The target is a SinR family protein from Alphaproteobacteria, possibly a single domain of it. The site is a largely charged helical surface bordered by loops and a strand. The binder is a nanobody, numbered sequentially rather than by an antibody scheme.

Target sequence: MATYIIGYDLNREGANYSARNKALTDRIKELFPTYWHHLDSTWLVVSSYTAVQIRDDLGRFLDNNDELFVGTVGAPAAWKGFSQRGSSWLKSHL

Starting nanobody: QVQLQESGGGLVEAGGSLRLSCLGSGLISSVDIVGWFRQAPGKEREFVASISTSDGSTNYADSVKGRFTISRDNAKNTVYLQMSSLKPEDTAVYYCAGYRILRPSVWGQGTQVTVSS

Modelled complex:
Amino acid sequence: MATYIIGYDLNREGANYSARNKALTDRIKELFPTYWHHLDSTWLVVSSYTAVQIRDDLGRFLDNNDELFVGTVGAPAAWKGFSQRGSSWLKSHL
Amino acid sequence: QVQLQESGGGLVEAGGSLRLSCLGSGLISSVDIVGWFRQAPGKEREFVASISTSDGSTNYADSVKGRFTISRDNAKNTVYLQMSSLKPEDTAVYYCAGYRILRPSVWGQGTQVTVSS
Repeated sequence: MATYIIGYDLNREGANYSARNKALTDRIKELFPTYWHHLDSTWLVVSSYTAVQIRDDLGRFLDNNDELFVGTVGAPAAWKGFSQRGSSWLKSHL
Repeated sequence: QVQLQESGGGLVEAGGSLRLSCLGSGLISSVDIVGWFRQAPGKEREFVASISTSDGSTNYADSVKGRFTISRDNAKNTVYLQMSSLKPEDTAVYYCAGYRILRPSVWGQGTQVTVSS
């Protein structure tokens, strides 16, 4: 089990941005029931999958102009401005 | 190929209990995670609970912790959601779903749970 950061940048051009964003975020929620999403395009998830597996799975929802980063994350870490629930999650999983 | 079928939904009074079942031929061996989701009319689908098919570890939405229990019976290829202390806000269509990395998700047709006050 590791905590991963998932960061992405979806191309906002074209009529289908909303549909692509929904498909990607739905997939993240489906694969990673233990997740943190308190930034626009950044998620933390807990998983035993490898970073490569996560990249390859989520990559199916991206086009040639999109970017994706997947990496492990842990202490030391710092944050500011999140709710008590958002902060408590970070304290428990980092 | 996995096909999922939910059962056990129905009408129940507040404070009552129901057990939902999710049956799938080959469910345990063909997915990494089995989850329960729910959707009330006009709302987005929300996560309820999940269980890993490999080590049996579980996760719950905050709104159901302490009231709902997810479990599995490998011999019957079945995942259960035991719901207790039900509230009217638990009223929804409940869906069972299976997930495997690098594979499309599989979903059941849903079972209605209605909690009367």

All structures and binding changes here come from a computer model assessing predicted interfaces, not from measurement. Each trial mutates the current lead, initially the starting nanobody, and is compared with it.

## Trial 1

In the binder's CDR3 loop, R100 makes a backbone hydrogen bond to target R27, which P104 only grazes. Say we introduce R100Q+P104L: gain, loss or no real change in predicted binding?

Prediction: Loss. The model cannot place the variant reliably. Proline's rigidity may help shape the loop, though either mutation could be responsible.

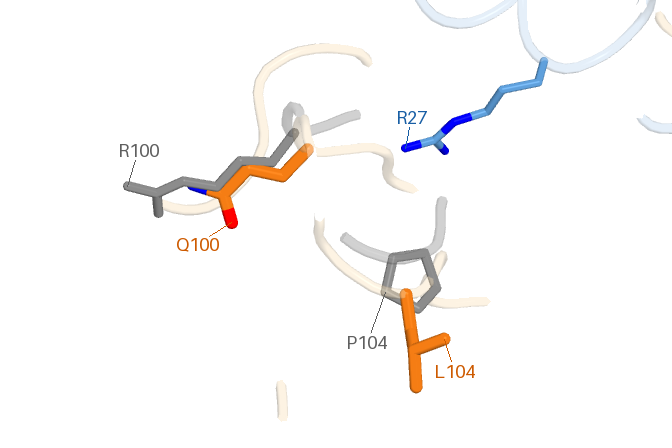
R100Q+P104L near target R27, with old side chains in gray, new ones in orange and target residues in blue. Dashes in these pictures mark polar contacts in a single prediction; the text goes by what most predictions agree on, which may be fewer bonds.

## Trial 2

Binder L102, in CDR3, rests against target D56, D57 and R60, with backbone hydrogen bonds to the last two; R100's backbone bonds to target R27. Does R100T+L102M make the modelled binder less effective?

Prediction: No, about equally effective, so the lead stays. T100 keeps its bond, and M102 keeps the packing and the D57 bond but not the R60 bond. Backbone bonding can survive a change of side chain.

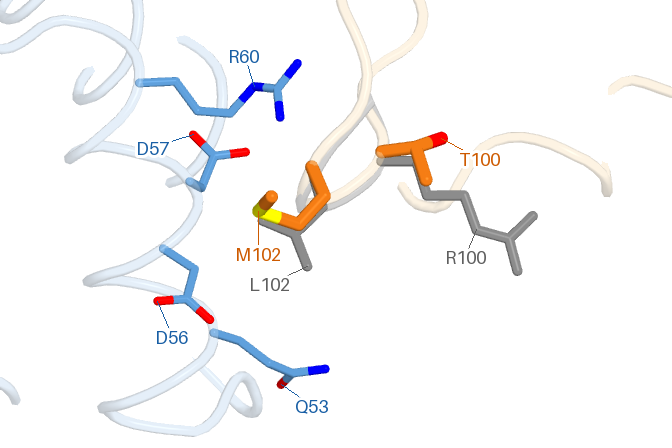
R100T+L102M with target Q53, D56, D57 and R60.

## Trial 3

Binder L102 lies against target D56, D57 and R60, while P104 skims R27. Does L102Y+P104Y reduce predicted affinity?

Prediction: Yes, sharply. No dependable binding arrangement emerges. Two aromatic rings may be more than this stretch of CDR3 can accommodate.

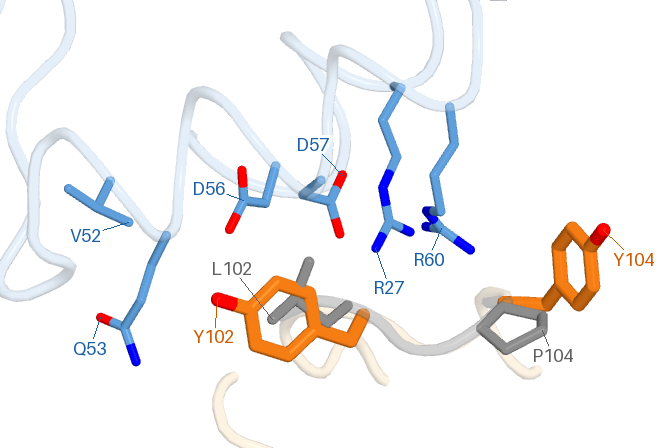
L102Y+P104Y with target residues including R27, D56, D57 and R60.

## Trial 4

Binder D32, in CDR1, touches and hydrogen-bonds to target Y49. I101, in CDR3, nestles against target Y49, Q53 and D57. Is D32N+I101F likely to hurt the interaction?

Prediction: Yes, badly. The binder's position becomes uncertain. Asparagine removes a charged hydrogen-bond acceptor and phenylalanine adds bulk, so either could disturb the fit around Y49.

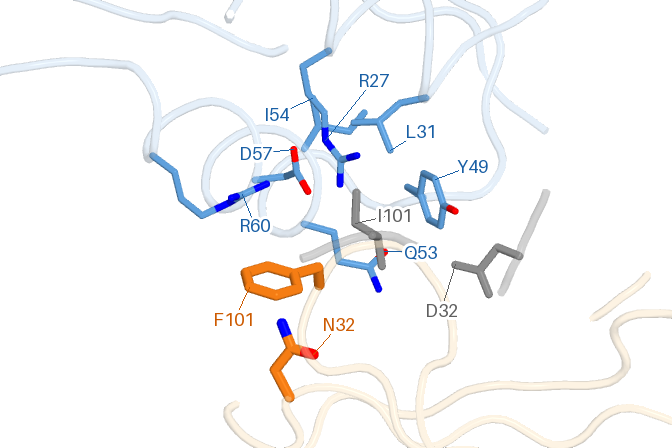
D32N+I101F with target residues including Y49, Q53 and D57.

## Trial 5

Binder I33, in CDR1, brushes target L31, P33 and Y49; I101 contacts target Y49, Q53 and D57. What does I33A+I101L do to the modelled interaction?

Prediction: It loosens it greatly, leaving no trustworthy placement. Leucine matches isoleucine in size but branches differently, so shape may matter at 101. Alternatively, alanine may remove support beneath the loops.

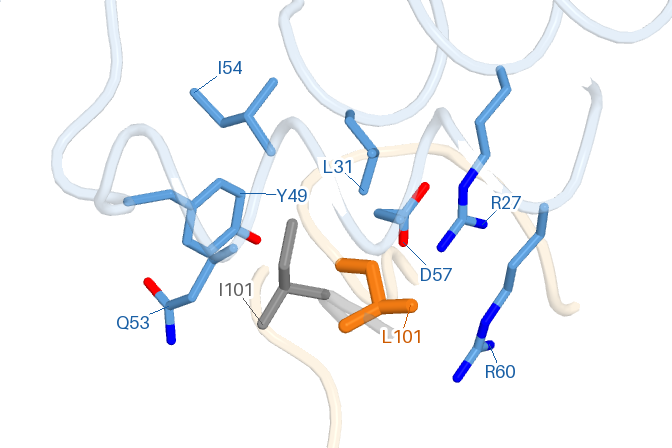
I101L, overlaid on the lead's pose, with target residues including L31, Y49, Q53 and D57.

## Trial 6

Binder S50, in CDR2, just reaches target P33, and Y99, in CDR3, leans on target E30. Say we make S50L+Y99P: predicted gain, loss or no real change?

Prediction: A large loss, with no reliable complex. Proline may distort the start of CDR3, or leucine may fit poorly at 50.

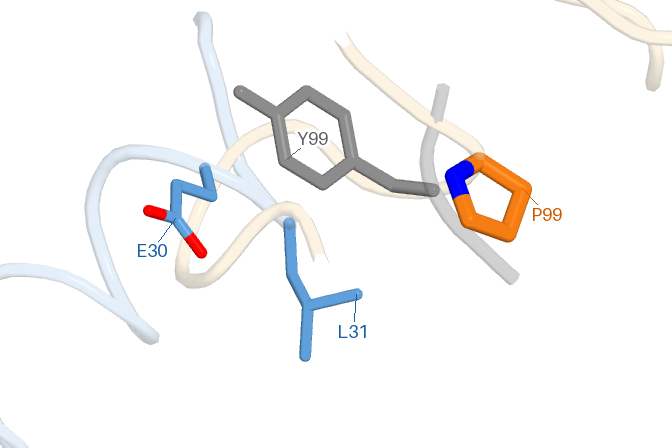
Y99P, overlaid on the lead's pose, with target E30 and L31.

## Trial 7

Binder Y99 contacts target E30, and L102 contacts target D56, D57 and R60. Does Y99L+L102T make the modelled binder less effective?

Prediction: No, far more effective, and this becomes the current lead. L99 still meets E30, now joined by binder framework residue F37. T102 no longer packs against R60 but keeps the other packing and both backbone bonds. The smaller leucine may let E30 settle closer to the framework, and threonine may suit the charged surroundings; their contributions cannot be separated.

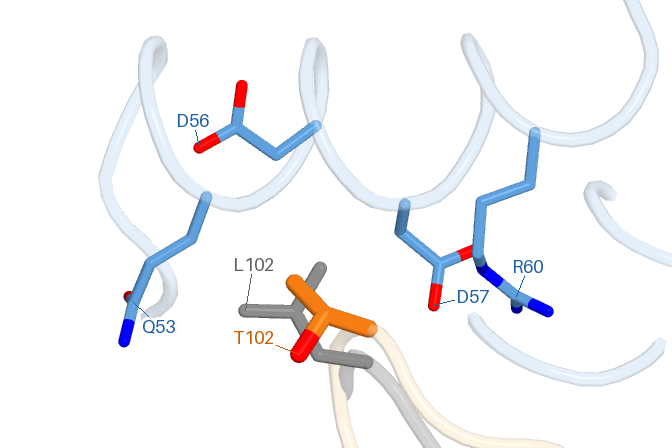
L102T with target Q53, D56, D57 and R60.

## Trial 8

Binder S50 sits at the fringe of target P33, and R100's backbone bonds to target R27. Does S50L+R100Y reduce predicted affinity?

Prediction: Yes, greatly. L50 now presses against P33 and Y100 keeps the backbone bond, but binder T102 loses its bond to target R60. The added bulk may shift the binder, although these contacts hardly explain so large a drop.

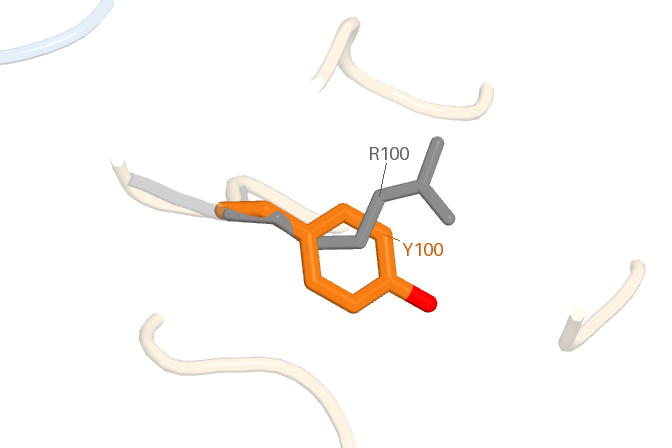
R100Y, with no target residue near enough to draw.

## Trial 9

Binder D32 hydrogen-bonds to target Y49, and P104 lightly touches target R27 and R60. Is D32Y+P104W likely to hurt the interaction?

Prediction: Yes, severely. The model finds no convincing placement. Both positions trade compact side chains for large rings, which may disrupt the Y49 bond or the shape of CDR3.

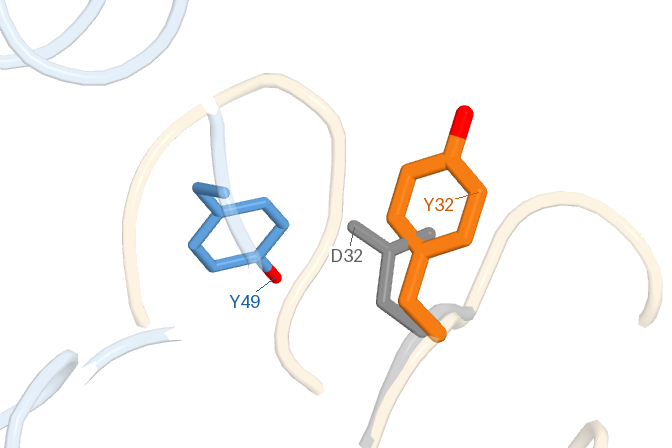
D32Y, overlaid on the lead's pose, with target Y49.

## Trial 10

Binder D32 bonds to target Y49, while in the current lead S105, in CDR3, hydrogen-bonds to target R27 and E30. What does D32W+S105R do to the modelled interaction?

Prediction: It loosens it greatly, and the arrangement is unresolved. Both mutations replace short hydrogen-bonding groups with much larger ones, and arginine may also repel R27.

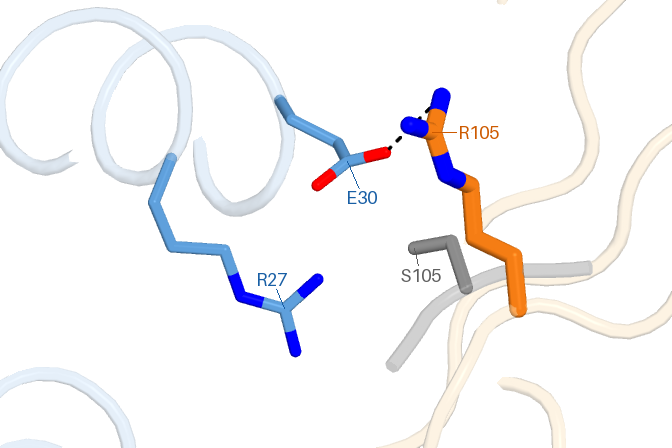
S105R with target R27 and E30.

## Trial 11

Binder L99 rests on target E30, and P104 grazes target R27 and R60. Say we introduce L99Y+P104M: predicted gain, loss or no real change?

Prediction: A large loss, without a dependable pose. Restoring tyrosine may undo part of the earlier gain. However, the starting design docks with Y99, so losing proline is also suspect.

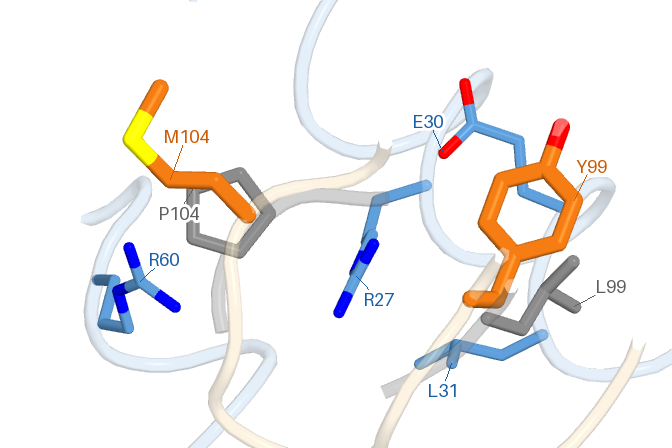
L99Y+P104M with target R27, E30, L31 and R60.

## Trial 12

Binder I33 now brushes only target Y49, and R100's backbone bonds to target R27. Does I33M+R100D make the modelled binder less effective?

Prediction: Yes, far less effective, and its placement is uncertain. Aspartate reverses a charge near an acidic part of the target, while methionine may unsettle packing within the binder.

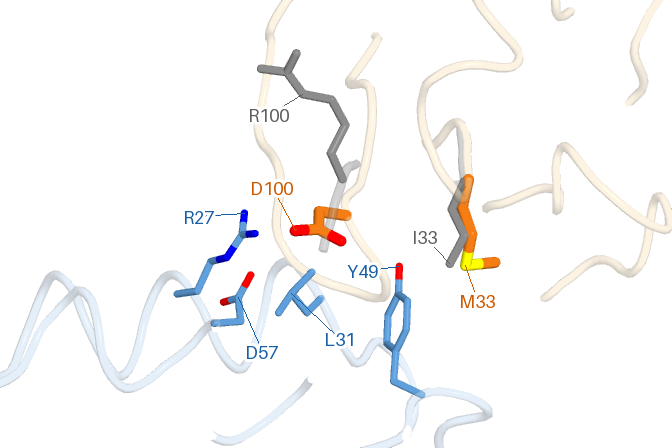
I33M+R100D, overlaid on the lead's pose, with target R27, L31, Y49 and D57.

## Trial 13

In the current lead's CDR2, S50 skims target P33, and N59 skims target P33 and T34. Does S50N+N59F reduce predicted affinity?

Prediction: No, it raises it, and this becomes the current lead. F59 packs against P33, while N50 remains at its edge. Aromatic rings pair well with proline, making F59 the likelier contributor, though it is never tested alone.

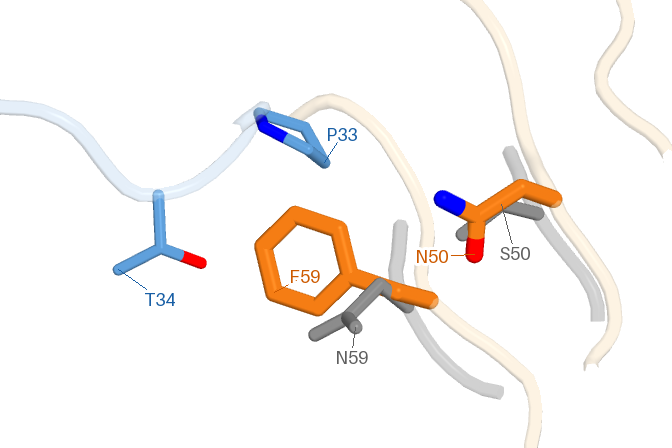
S50N+N59F with target P33 and T34.

## Trial 14

Binder D32 hydrogen-bonds to target Y49, and P104 makes glancing contact with target R27 and R60. Is D32S+P104D likely to hurt the interaction?

Prediction: Yes, it likely does. D104 forms a salt bridge with R60, but S32 scarcely reaches Y49. The new charge pair apparently cannot offset losing that hydrogen bond, proline's rigidity, or both.

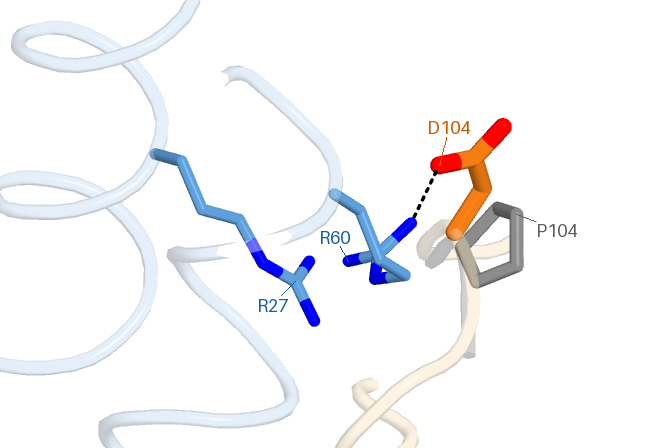
P104D with target R27 and R60.

## Trial 15

Binder I33 brushes target Y49, and S105 hydrogen-bonds to target R27 and E30. What does I33V+S105I do to the modelled interaction?

Prediction: It loosens it greatly. V33 has no consistent target contact. I105 rests on E30 without either hydrogen bond, and binder F37 and W107 lose their packing there. Isoleucine may push E30 away from the framework.

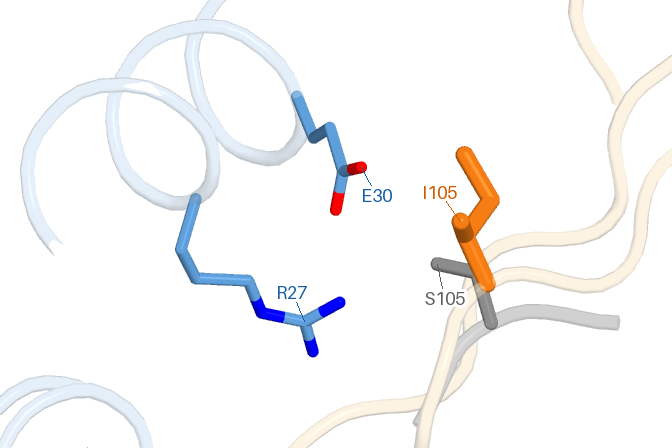
S105I with target R27 and E30.

## Trial 16

Binder N50 borders target P33, and S105 bonds to target R27 and E30. Say we make N50R+S105G: predicted gain, loss or no real change?

Prediction: A large loss. R50 contacts P33 and hydrogen-bonds to target L31's backbone, and binder E44 no longer sits near the like-charged target D26. Yet G105 only grazes R27 and E30. Losing serine's bonds probably outweighs those apparent benefits, though arginine's bulk could also hurt.

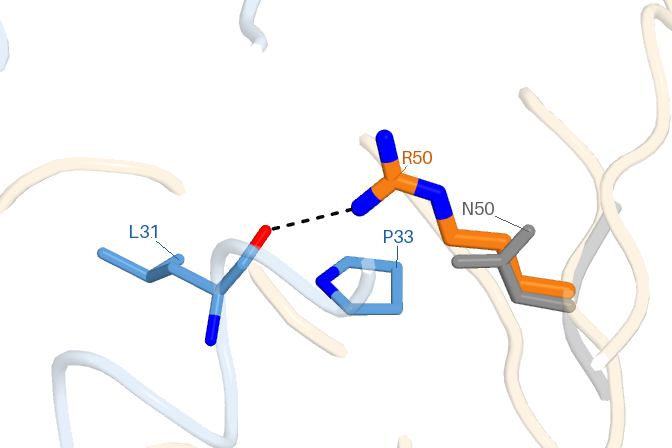
N50R with target L31 and P33.

## What this target wants

The best design comes from trial 13 and carries S50N+N59F+Y99L+L102T. It is predicted to bind far better than the start, with a confidently modelled interface.

Final nanobody: QVQLQESGGGLVEAGGSLRLSCLGSGLISSVDIVGWFRQAPGKEREFVANISTSDGSTFYADSVKGRFTISRDNAKNTVYLQMSSLKPEDTAVYYCAGLRITRPSVWGQGTQVTVSS

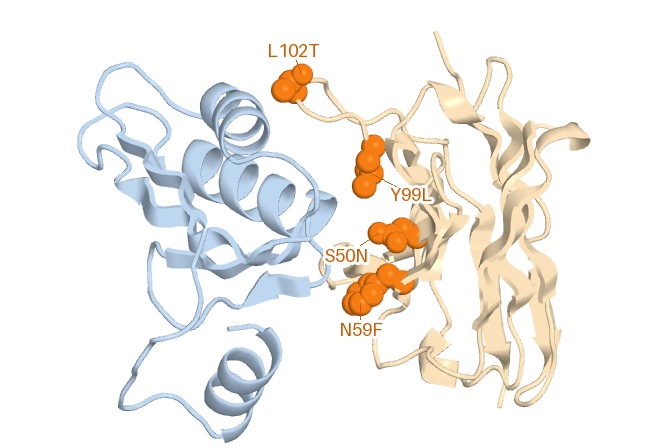
The final complex, with the target in pale blue, the binder in pale orange and side chains changed from the start as orange spheres.

Because mutations come in pairs, individual preferences remain inferences. The predictions favor a CDR3 with leucine at 99, isoleucine at 101 against target Y49, Q53 and D57, and compact, polar threonine at 102 against target D56 and D57. Binder R100 and R103 hold target R27 through backbone bonds.

Around target E30, they favor the small hydrogen-bonding side chain of binder S105, with packing from L99, F37 and W107. Target P33 suits aromatic rings, here binder F47 and F59, with modest, polar N50 alongside. Target Y49 pairs with the binder's short, acidic D32. Binder E44 forms a salt bridge with target K29, despite lying near target D26.

The predictions discourage replacing binder D32, I33, I101, P104 or S105, or putting leucine or arginine at 50: every such variant fares worse. They also discourage large rings at 100 and 102. An added contact is not enough when the same variant gives up existing hydrogen bonds.